Interviewer: The target is phosphopantetheine adenylyltransferase: MIVAICPGTFDPITNGHLDVIKRASRHFDRFIVGVAARADKLPLFDLQERVHMVKTATDCLPNVDVESFDTLLVEFAKSVGATAIVKGLRAISDFEYEFQMAQINQAMGEEIETFFMMASAEYTFVSSSAVREVASYGGSIRGLVPVEIERELADMFNRKFSSLEKGAV

The starting binder is a nanobody: EVQLVESGGGLVQPGRSLTLSCAASGFTFSRYIMGWYRQAPGKQRELVAAIQGDGPFYADSVKGRFTISRDNAKNSIYLQMNSLRPEDTALYYCARLSSDYDYRSVVWGQGTQVTVSS

In silico complex, binder last:
Amino acid sequence: MIVAICPGTFDPITNGHLDVIKRASRHFDRFIVGVAARADKLPLFDLQERVHMVKTATDCLPNVDVESFDTLLVEFAKSVGATAIVKGLRAISDFEYEFQMAQINQAMGEEIETFFMMASAEYTFVSSSAVREVASYGGSIRGLVPVEIERELADMFNRKFSSLEKGAV
Amino acid sequence: EVQLVESGGGLVQPGRSLTLSCAASGFTFSRYIMGWYRQAPGKQRELVAAIQGDGPFYADSVKGRFTISRDNAKNSIYLQMNSLRPEDTALYYCARLSSDYDYRSVVWGQGTQVTVSS
């Protein structure tokens, strides 16, 4: 049994993320989408919102589970019995950093391998930050996020940005 | 709010030793991978050493010569650099490595210069 994890903040999950999850999960017996509780900047969506969206988007995938974690990635991988970390890449410049991270993680957990999957050309420019930026200007998120969460996510964006506007003087 | 402050750089002769320090503030220090990078003139910034918990990683070019260590009580990491060579000359950066899987979330210090020459 080969168990893999695919970590991310997913603030929110995008079609780029879903593409990698769908394509990678076929190669493992169990595939765990790990939603990181911690982020360097405060996420727009809280942990439960992000977990909910990921679960909804991946519900149709039979071998995909969703779990949150607040530990180091290698510790999370060990706790779920994963021996593979899967990361999506959008550009070659991302690879050098991700390769360094993979070397660090392997040194800490020698049984854990990192696999990279290149983003489909269609999703090269789709990122969570791009989705948040488009939404902040009132733009449509159609085609950027999984269709299963599109309406709910649009409503959530409206509430979040309305609250931020009320906080301004 | 997140700050990384390097110190300990300087001019040293080949074969000598130097210890770099990095004091961190503004985040939960013990939960992050911390690292040292270096950038020589005209070169790309490269990872030198990293530490996750107590487990170190070293680039091949420094393995056996450099030692990274971590003191969570002082929110600090250190780089002991032994048997220094002219090719170790670079601006050395402390880094907090990403917890959110976005390359741009790496936090950098301002750097401390190490120059190895006779």

What is the site like?

Designer: The target offers a pocket around Cys6, Pro7, His17 and Val20, charged loop residues including Arg38, Asp40, Lys41 and Arg90, and a helical face bearing Tyr97, Ile104 and Met108. Numbering is sequential along each chain, without an antibody scheme. All structures and outcomes here are predicted, not measured. The starting nanobody has no reliable pose.

Interviewer: Does the first swap, Y101W in CDR3, favour or disfavour binding?

Designer: It favours predicted binding and is kept. A defined pose appears, with the tryptophan against target Cys6, His17, Val20, Lys87 and Gly88. The larger ring probably fills this pocket and anchors the loop.

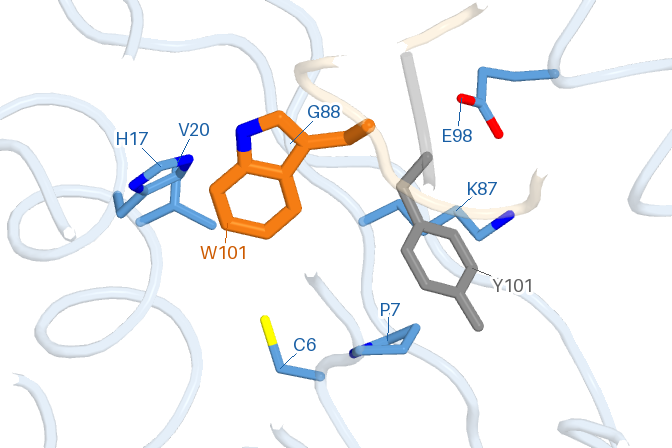
Y101W, with the old side chain gray, the new one orange, and target residues including Cys6, His17 and Val20 blue. These views use one predicted model apiece and draw its polar contacts as dashes; a bond that most other predictions lack is treated as absent in the text.

Interviewer: True or false: R96F, in CDR3, binds about as well as the best design so far?

Designer: False; it is predicted to bind worse and is dropped. Binder Arg96 makes a salt bridge with target Asp40 and a hydrogen bond to its backbone. Phenylalanine can supply neither, and the pose becomes uncertain.

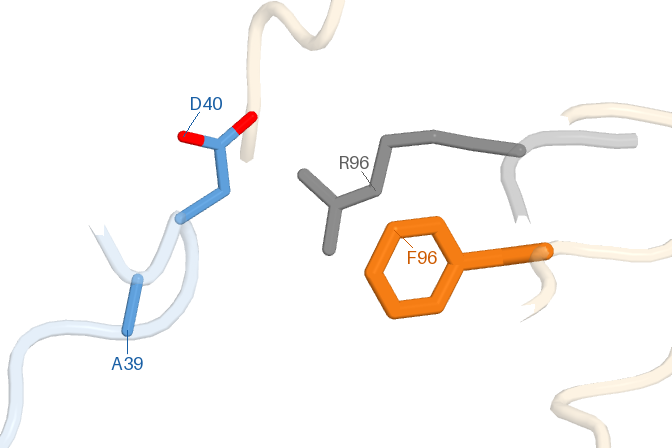
R96F beside target Ala39 and Asp40.

Interviewer: Is Y103D, also in CDR3, a better binder?

Designer: Yes, far better in the prediction, so it stays. The tyrosine rests on target Thr9 and hydrogen-bonds to Arg132; aspartate sits against Ser128 and forms a salt bridge with that arginine, a likely source of the gain. Binder Trp101 and Asp102 also pick up hydrogen bonds, while Ser99 and Ser105 lose theirs.

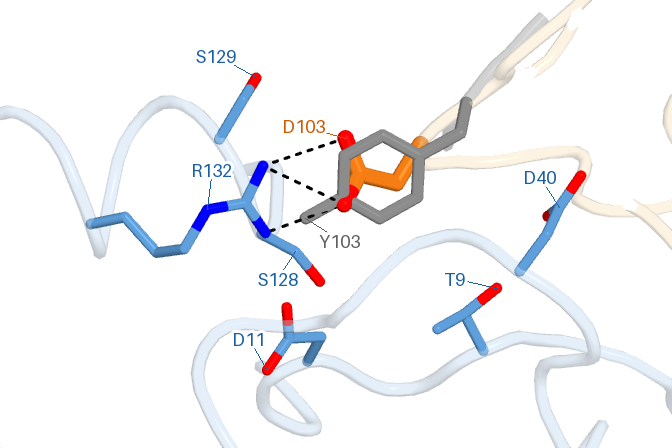
Y103D with target Thr9, Ser128 and Arg132.

Interviewer: Does Y32L in CDR1 weaken or strengthen the association?

Designer: Neither, as modelled, so the binder keeps Tyr32. Both side chains only graze target Asp40 and Leu72, and losing the contact between binder Gln52 and target Val74 has no evident cost.

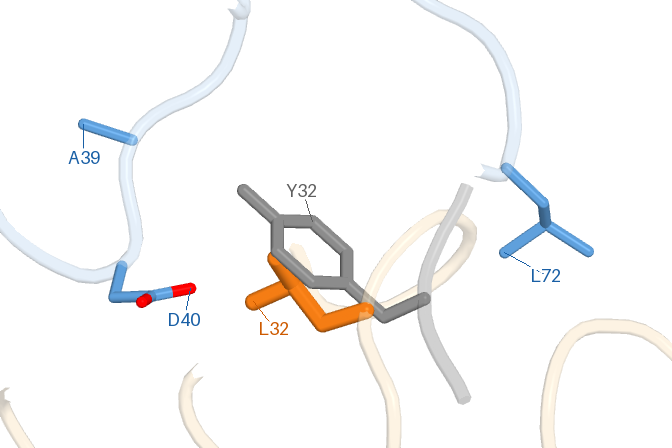
Y32L near target Ala39, Asp40 and Leu72.

Interviewer: What does F57W+S99Y, in CDR2 and CDR3, do to the interaction?

Designer: It tightens the predicted interaction, and both swaps carry forward. Serine only brushes the target, whereas tyrosine reaches its Ala36 and Phe69 and makes a backbone hydrogen bond to Lys87. Tryptophan retains phenylalanine's packing on target Gln103 and Ile104 but loses Ala107, and binder Leu47 leaves target Ile104. This step cannot separate the two swaps' contributions.

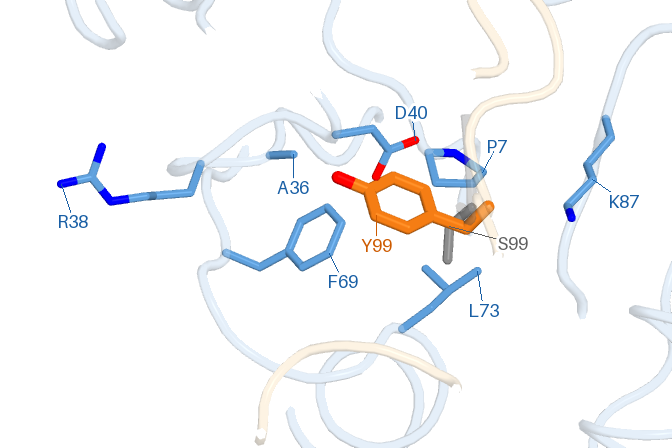
S99Y among target Ala36, Phe69 and Lys87.

Interviewer: Does R31S in CDR1 favour or disfavour binding?

Designer: It is predicted to do neither and is not kept. Serine preserves the hydrogen bond to the backbone of target Asp70 and touches Thr71 in place of Arg38. Relief from neighbouring positive charges may offset the lost packing.

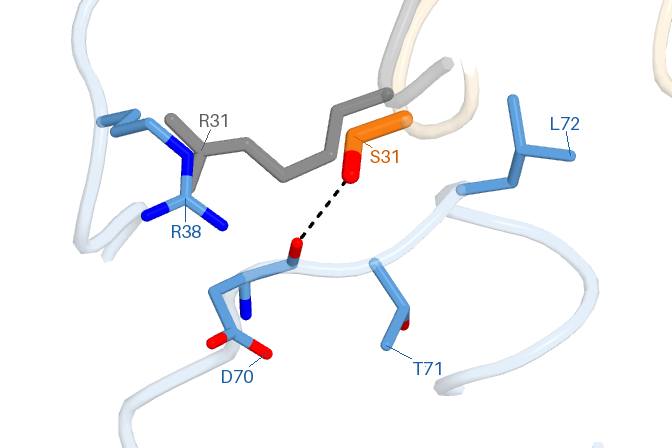
R31S beside target Arg38, Asp70 and Thr71.

Interviewer: True or false: W57L+S98F, in CDR2 and CDR3, leaves binding about equal?

Designer: False; predicted binding is far worse, with no dependable pose, and the pair is discarded. Leucine offers less surface to target Gln103 and Ile104, while phenylalanine removes the hydroxyl that binder Ser98 presents to target Asp40. Either could be responsible.

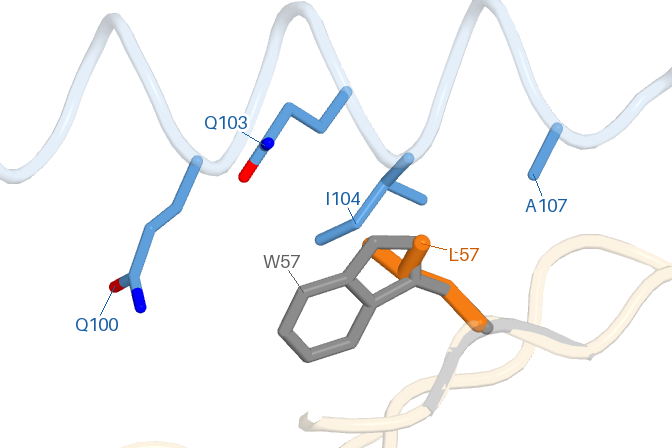
W57L laid onto the earlier design's pose, with target Gln103 and Ile104.

Interviewer: Back in CDR1, does R31Y make a better binder?

Designer: No, the predictions are on par, so arginine stays. Tyrosine still leans on target Arg38 but gives up the hydrogen bond to Asp70's backbone, suggesting that this bond is dispensable.

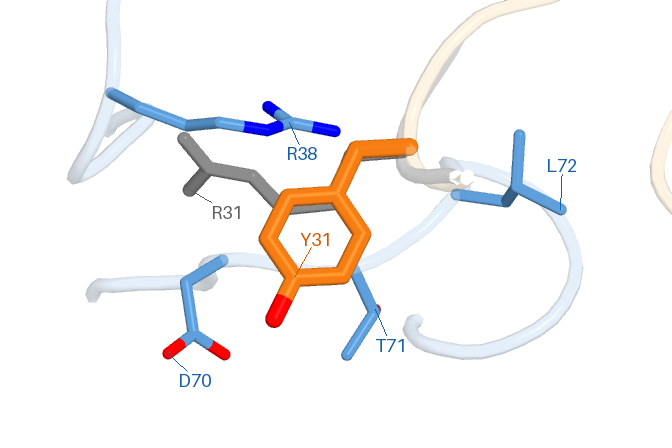
R31Y with target Arg38 and Asp70.

Interviewer: Does the reversal D103Y weaken or strengthen the association?

Designer: It greatly weakens the modelled association, so aspartate remains. By now binder Asp103 forms salt bridges with both target Lys41 and Arg132. With tyrosine the pose is no longer reliable, supporting the idea that this spot prefers a compact negative group.

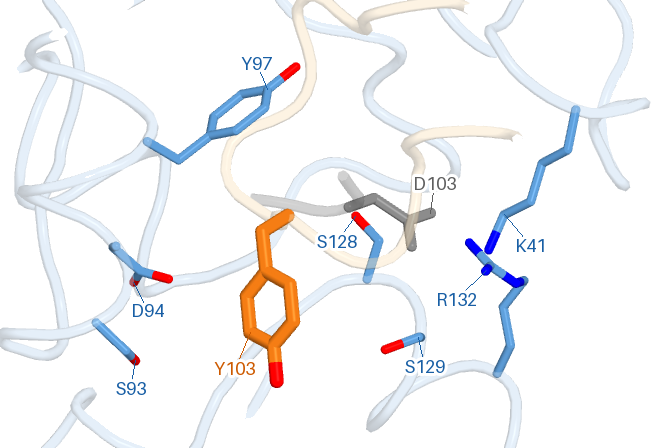
D103Y laid onto the earlier design's pose, near target Lys41, Ser128 and Arg132.

Interviewer: What does W57N do to the interaction?

Designer: It loosens the predicted interaction sharply and is dropped. Asparagine touches target Ala107 in place of Gln103 and Ile104, and is probably too small and polar to cover that helix. Binder Arg96 also loses its hydrogen bond to target Asp40's backbone. New contacts from binder Phe27, Arg31 and Tyr99 do not compensate.

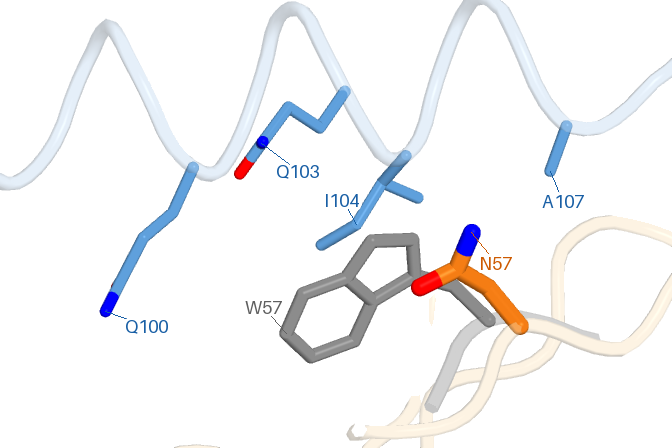
W57N with target Gln103, Ile104 and Ala107.

Interviewer: Does G55A+V106I, in CDR2 and CDR3, favour or disfavour binding?

Designer: It favours computed binding and becomes the best design so far. Alanine packs against target Met108, which glycine hardly reaches, and isoleucine rests on target Tyr97 as valine does. Binder Arg31 also gains a salt bridge with target Asp70. Extra nonpolar surface plausibly helps, though neither swap is tested alone.

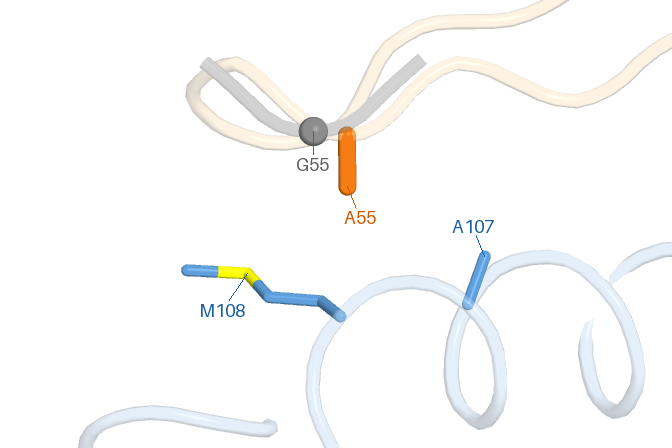
G55A beside target Ala107 and Met108.

Interviewer: True or false: W57Y binds about as well as that design?

Designer: False; it is predicted to bind far worse, so tryptophan stays. Tyrosine covers target Gln103, Ile104 and Ala107 but lacks the hydrogen bond tryptophan now makes to Gln103. Binder Arg31, Tyr32 and Arg96 lose contacts with the target's Arg38 to Asp40 loop, while binder Tyr37, Leu47 and Arg104 gain others. The nanobody may shift, but the contacts do not fully explain so large a drop.

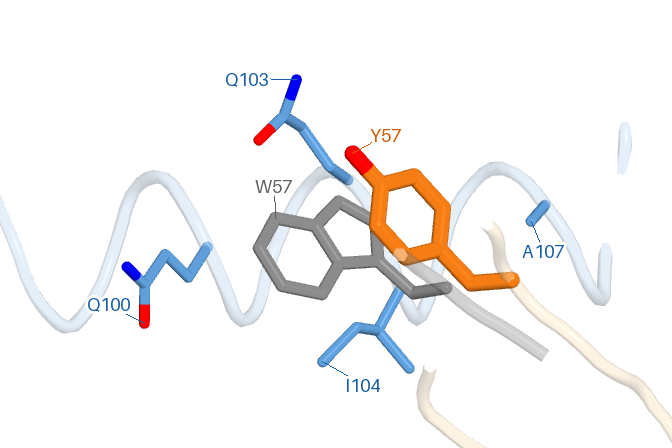
W57Y with target Gln100, Gln103, Ile104 and Ala107.

Interviewer: Is Y99K+V107R, both in CDR3, a better binder?

Designer: No, it is predicted to be much poorer, has no settled pose and is set aside. Binder Val107 has no steady target contact, whereas Tyr99 lies against target Ala36 and Phe69 and hydrogen-bonds to Arg38's backbone. A charge in that nonpolar spot is a plausible cause, though the new arginine may contribute.

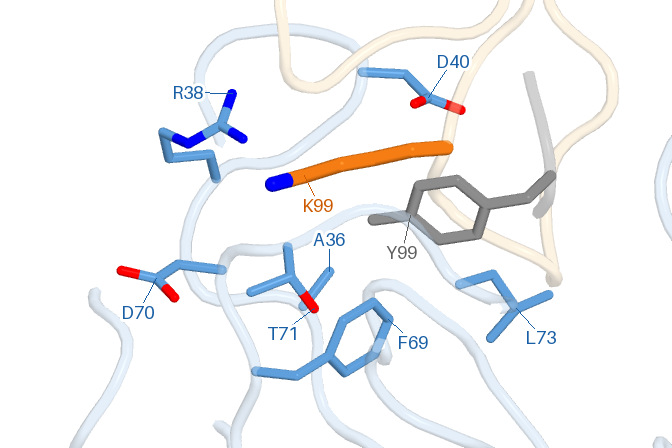
Y99K laid onto the earlier design's pose, among target Ala36, Arg38 and Phe69.

Interviewer: Does S98W+D100G, in the same loop, weaken or strengthen the association?

Designer: It weakens it severely in the prediction, leaving the pose uncertain, and neither swap is kept. Binder Ser98 hydrogen-bonds to target Asp40 and Tyr97, and binder Asp100 to the side chain and backbone of target Thr9. Tryptophan may crowd the site, while glycine removes the carboxylate and may slacken the loop.

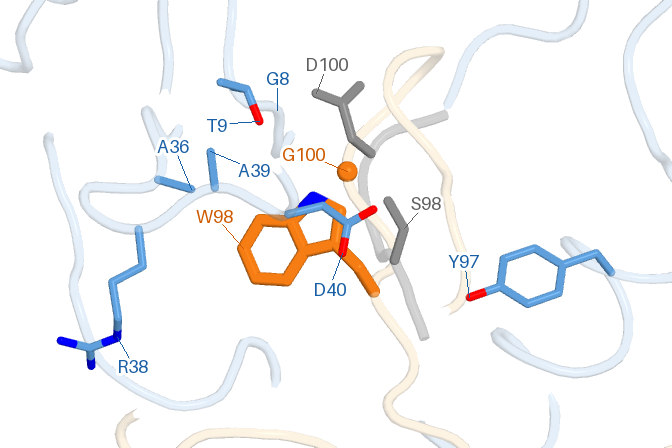
S98W+D100G near target Thr9, Asp40 and Tyr97.

Interviewer: What does R31V+Y99L do to the interaction?

Designer: Nothing notable; the predicted interaction holds, and the best design so far is unchanged. Valine trades target Arg38 and Asp70 for Thr71. Leucine trades tyrosine's contacts for target Pro7, Gly8 and Leu73, so another hydrophobic residue seems acceptable there. Binder Asp100 and Asp103 gain contacts, while Asp102 loses its salt bridge with target Arg90.

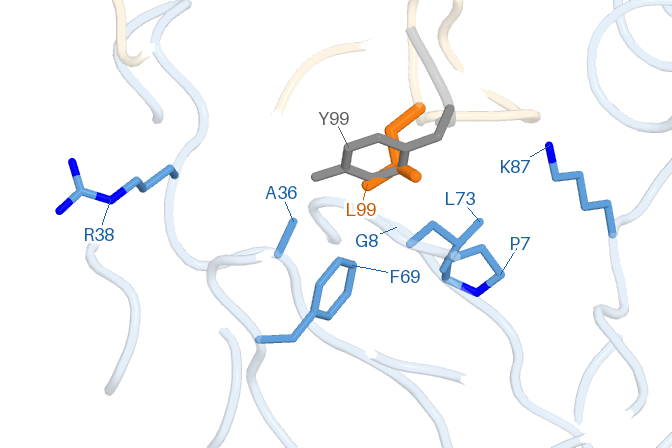
Y99L among target Pro7, Gly8, Ala36 and Leu73.

Interviewer: Does R31D+R104M, in CDR1 and CDR3, favour or disfavour binding?

Designer: It disfavours predicted binding and is dropped. Aspartate pairs with target Arg38, replacing the salt bridge to Asp70. Methionine keeps the packing on target Tyr97 but loses salt bridges with Asp94 and Glu98. Since binder position 31 tolerates other swaps, R104M is the likelier cause, though it is not isolated.

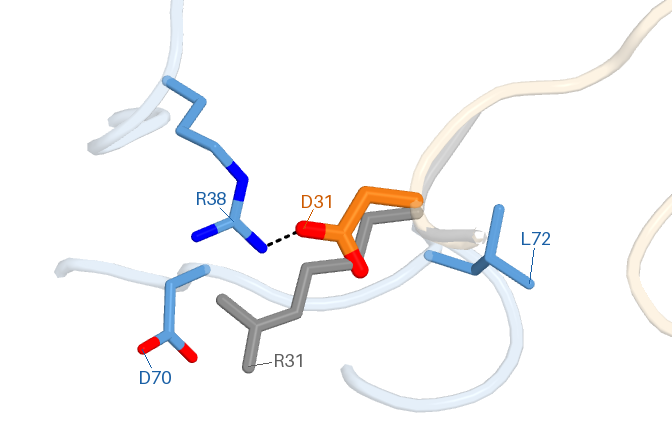
R31D beside target Arg38 and Asp70.

Interviewer: True or false: Y32F+Y99R leaves binding about equal?

Designer: False; computed binding is far worse, without a trustworthy pose, so both tyrosines stay. Phenylalanine lacks the hydroxyl that now bonds to target Ala39's backbone, and arginine brings charge towards target Ala36 and Phe69. This echoes the lysine step, but again a second swap clouds the cause.

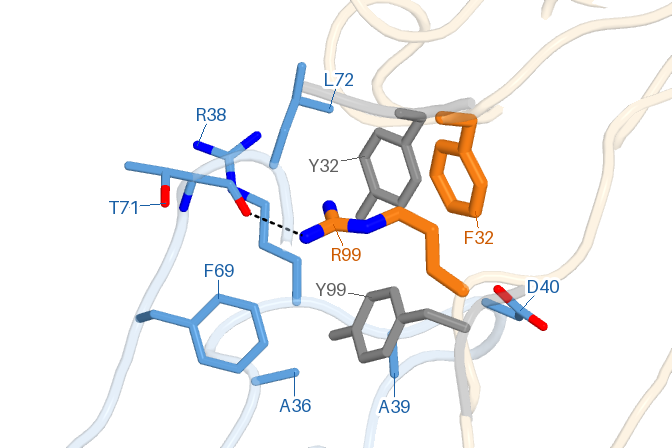
Y32F+Y99R with target Ala36, Ala39 and Phe69.

Interviewer: Is Q52G in CDR2 a better binder?

Designer: Yes, it is predicted to be better and is kept. Glutamine touches target Leu72, Val74 and Met108 and hydrogen-bonds to Asn105, while glycine only skims Leu72 and Met108. However, binder Ile33 now meets target Met108, and binder Tyr99 meets target Asp40. Removing the side chain may let the surfaces settle together.

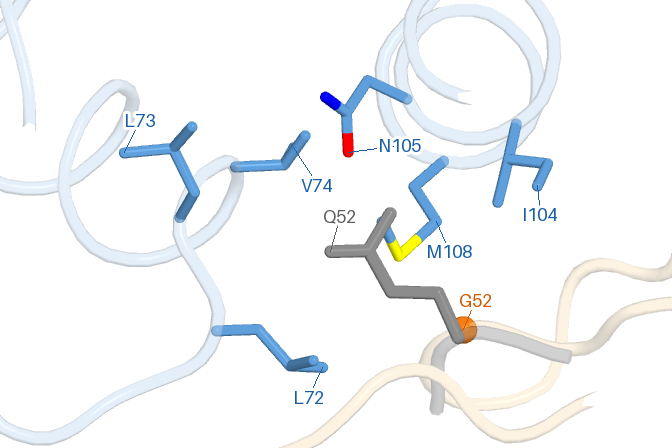
Q52G near target Leu72, Val74, Asn105 and Met108.

Interviewer: Which design is best overall?

Designer: The one carrying Q52G+G55A+F57W+S99Y+Y101W+Y103D+V106I. It has a confidently modelled interface and is predicted to bind far better than the start. Its sequence is: EVQLVESGGGLVQPGRSLTLSCAASGFTFSRYIMGWYRQAPGKQRELVAAIGGDAPWYADSVKGRFTISRDNAKNSIYLQMNSLRPEDTALYYCARLSYDWDDRSIVWGQGTQVTVSS

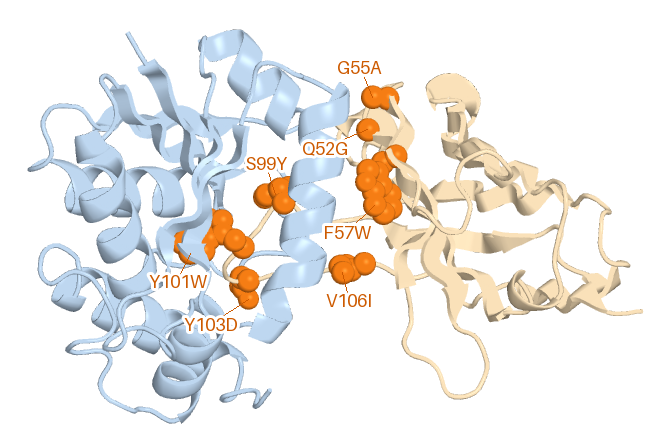
The whole final complex, with the target pale blue, the binder pale orange and side chains that differ from the start as orange spheres.

Interviewer: What does this target want from a binder?

Designer: The predictions favour a CDR3 with tryptophan at 101 in the pocket by target His17 and Val20, and aspartate at 103 facing target Lys41 and Arg132. Around these, binder Arg96 and Ser98 engage target Asp40, binder Asp100 holds target Thr9, binder Asp102 pairs with target Arg90, and binder Arg104 meets target Asp94 and Glu98. Binder position 99 appears to suit tyrosine or leucine.

Against the target's helix from Tyr97 to Met108, they favour tryptophan at binder position 57, glycine at 52 and, taken together, alanine at 55 and isoleucine at 106. Binder position 31 is forgiving.

They argue against phenylalanine at 96, tyrosine at 103, and asparagine or even tyrosine at 57. Less certainly, because the swaps come in pairs, they also argue against bulk at 98, positive charge at 99, and removing the charged side chains at 100 and 104.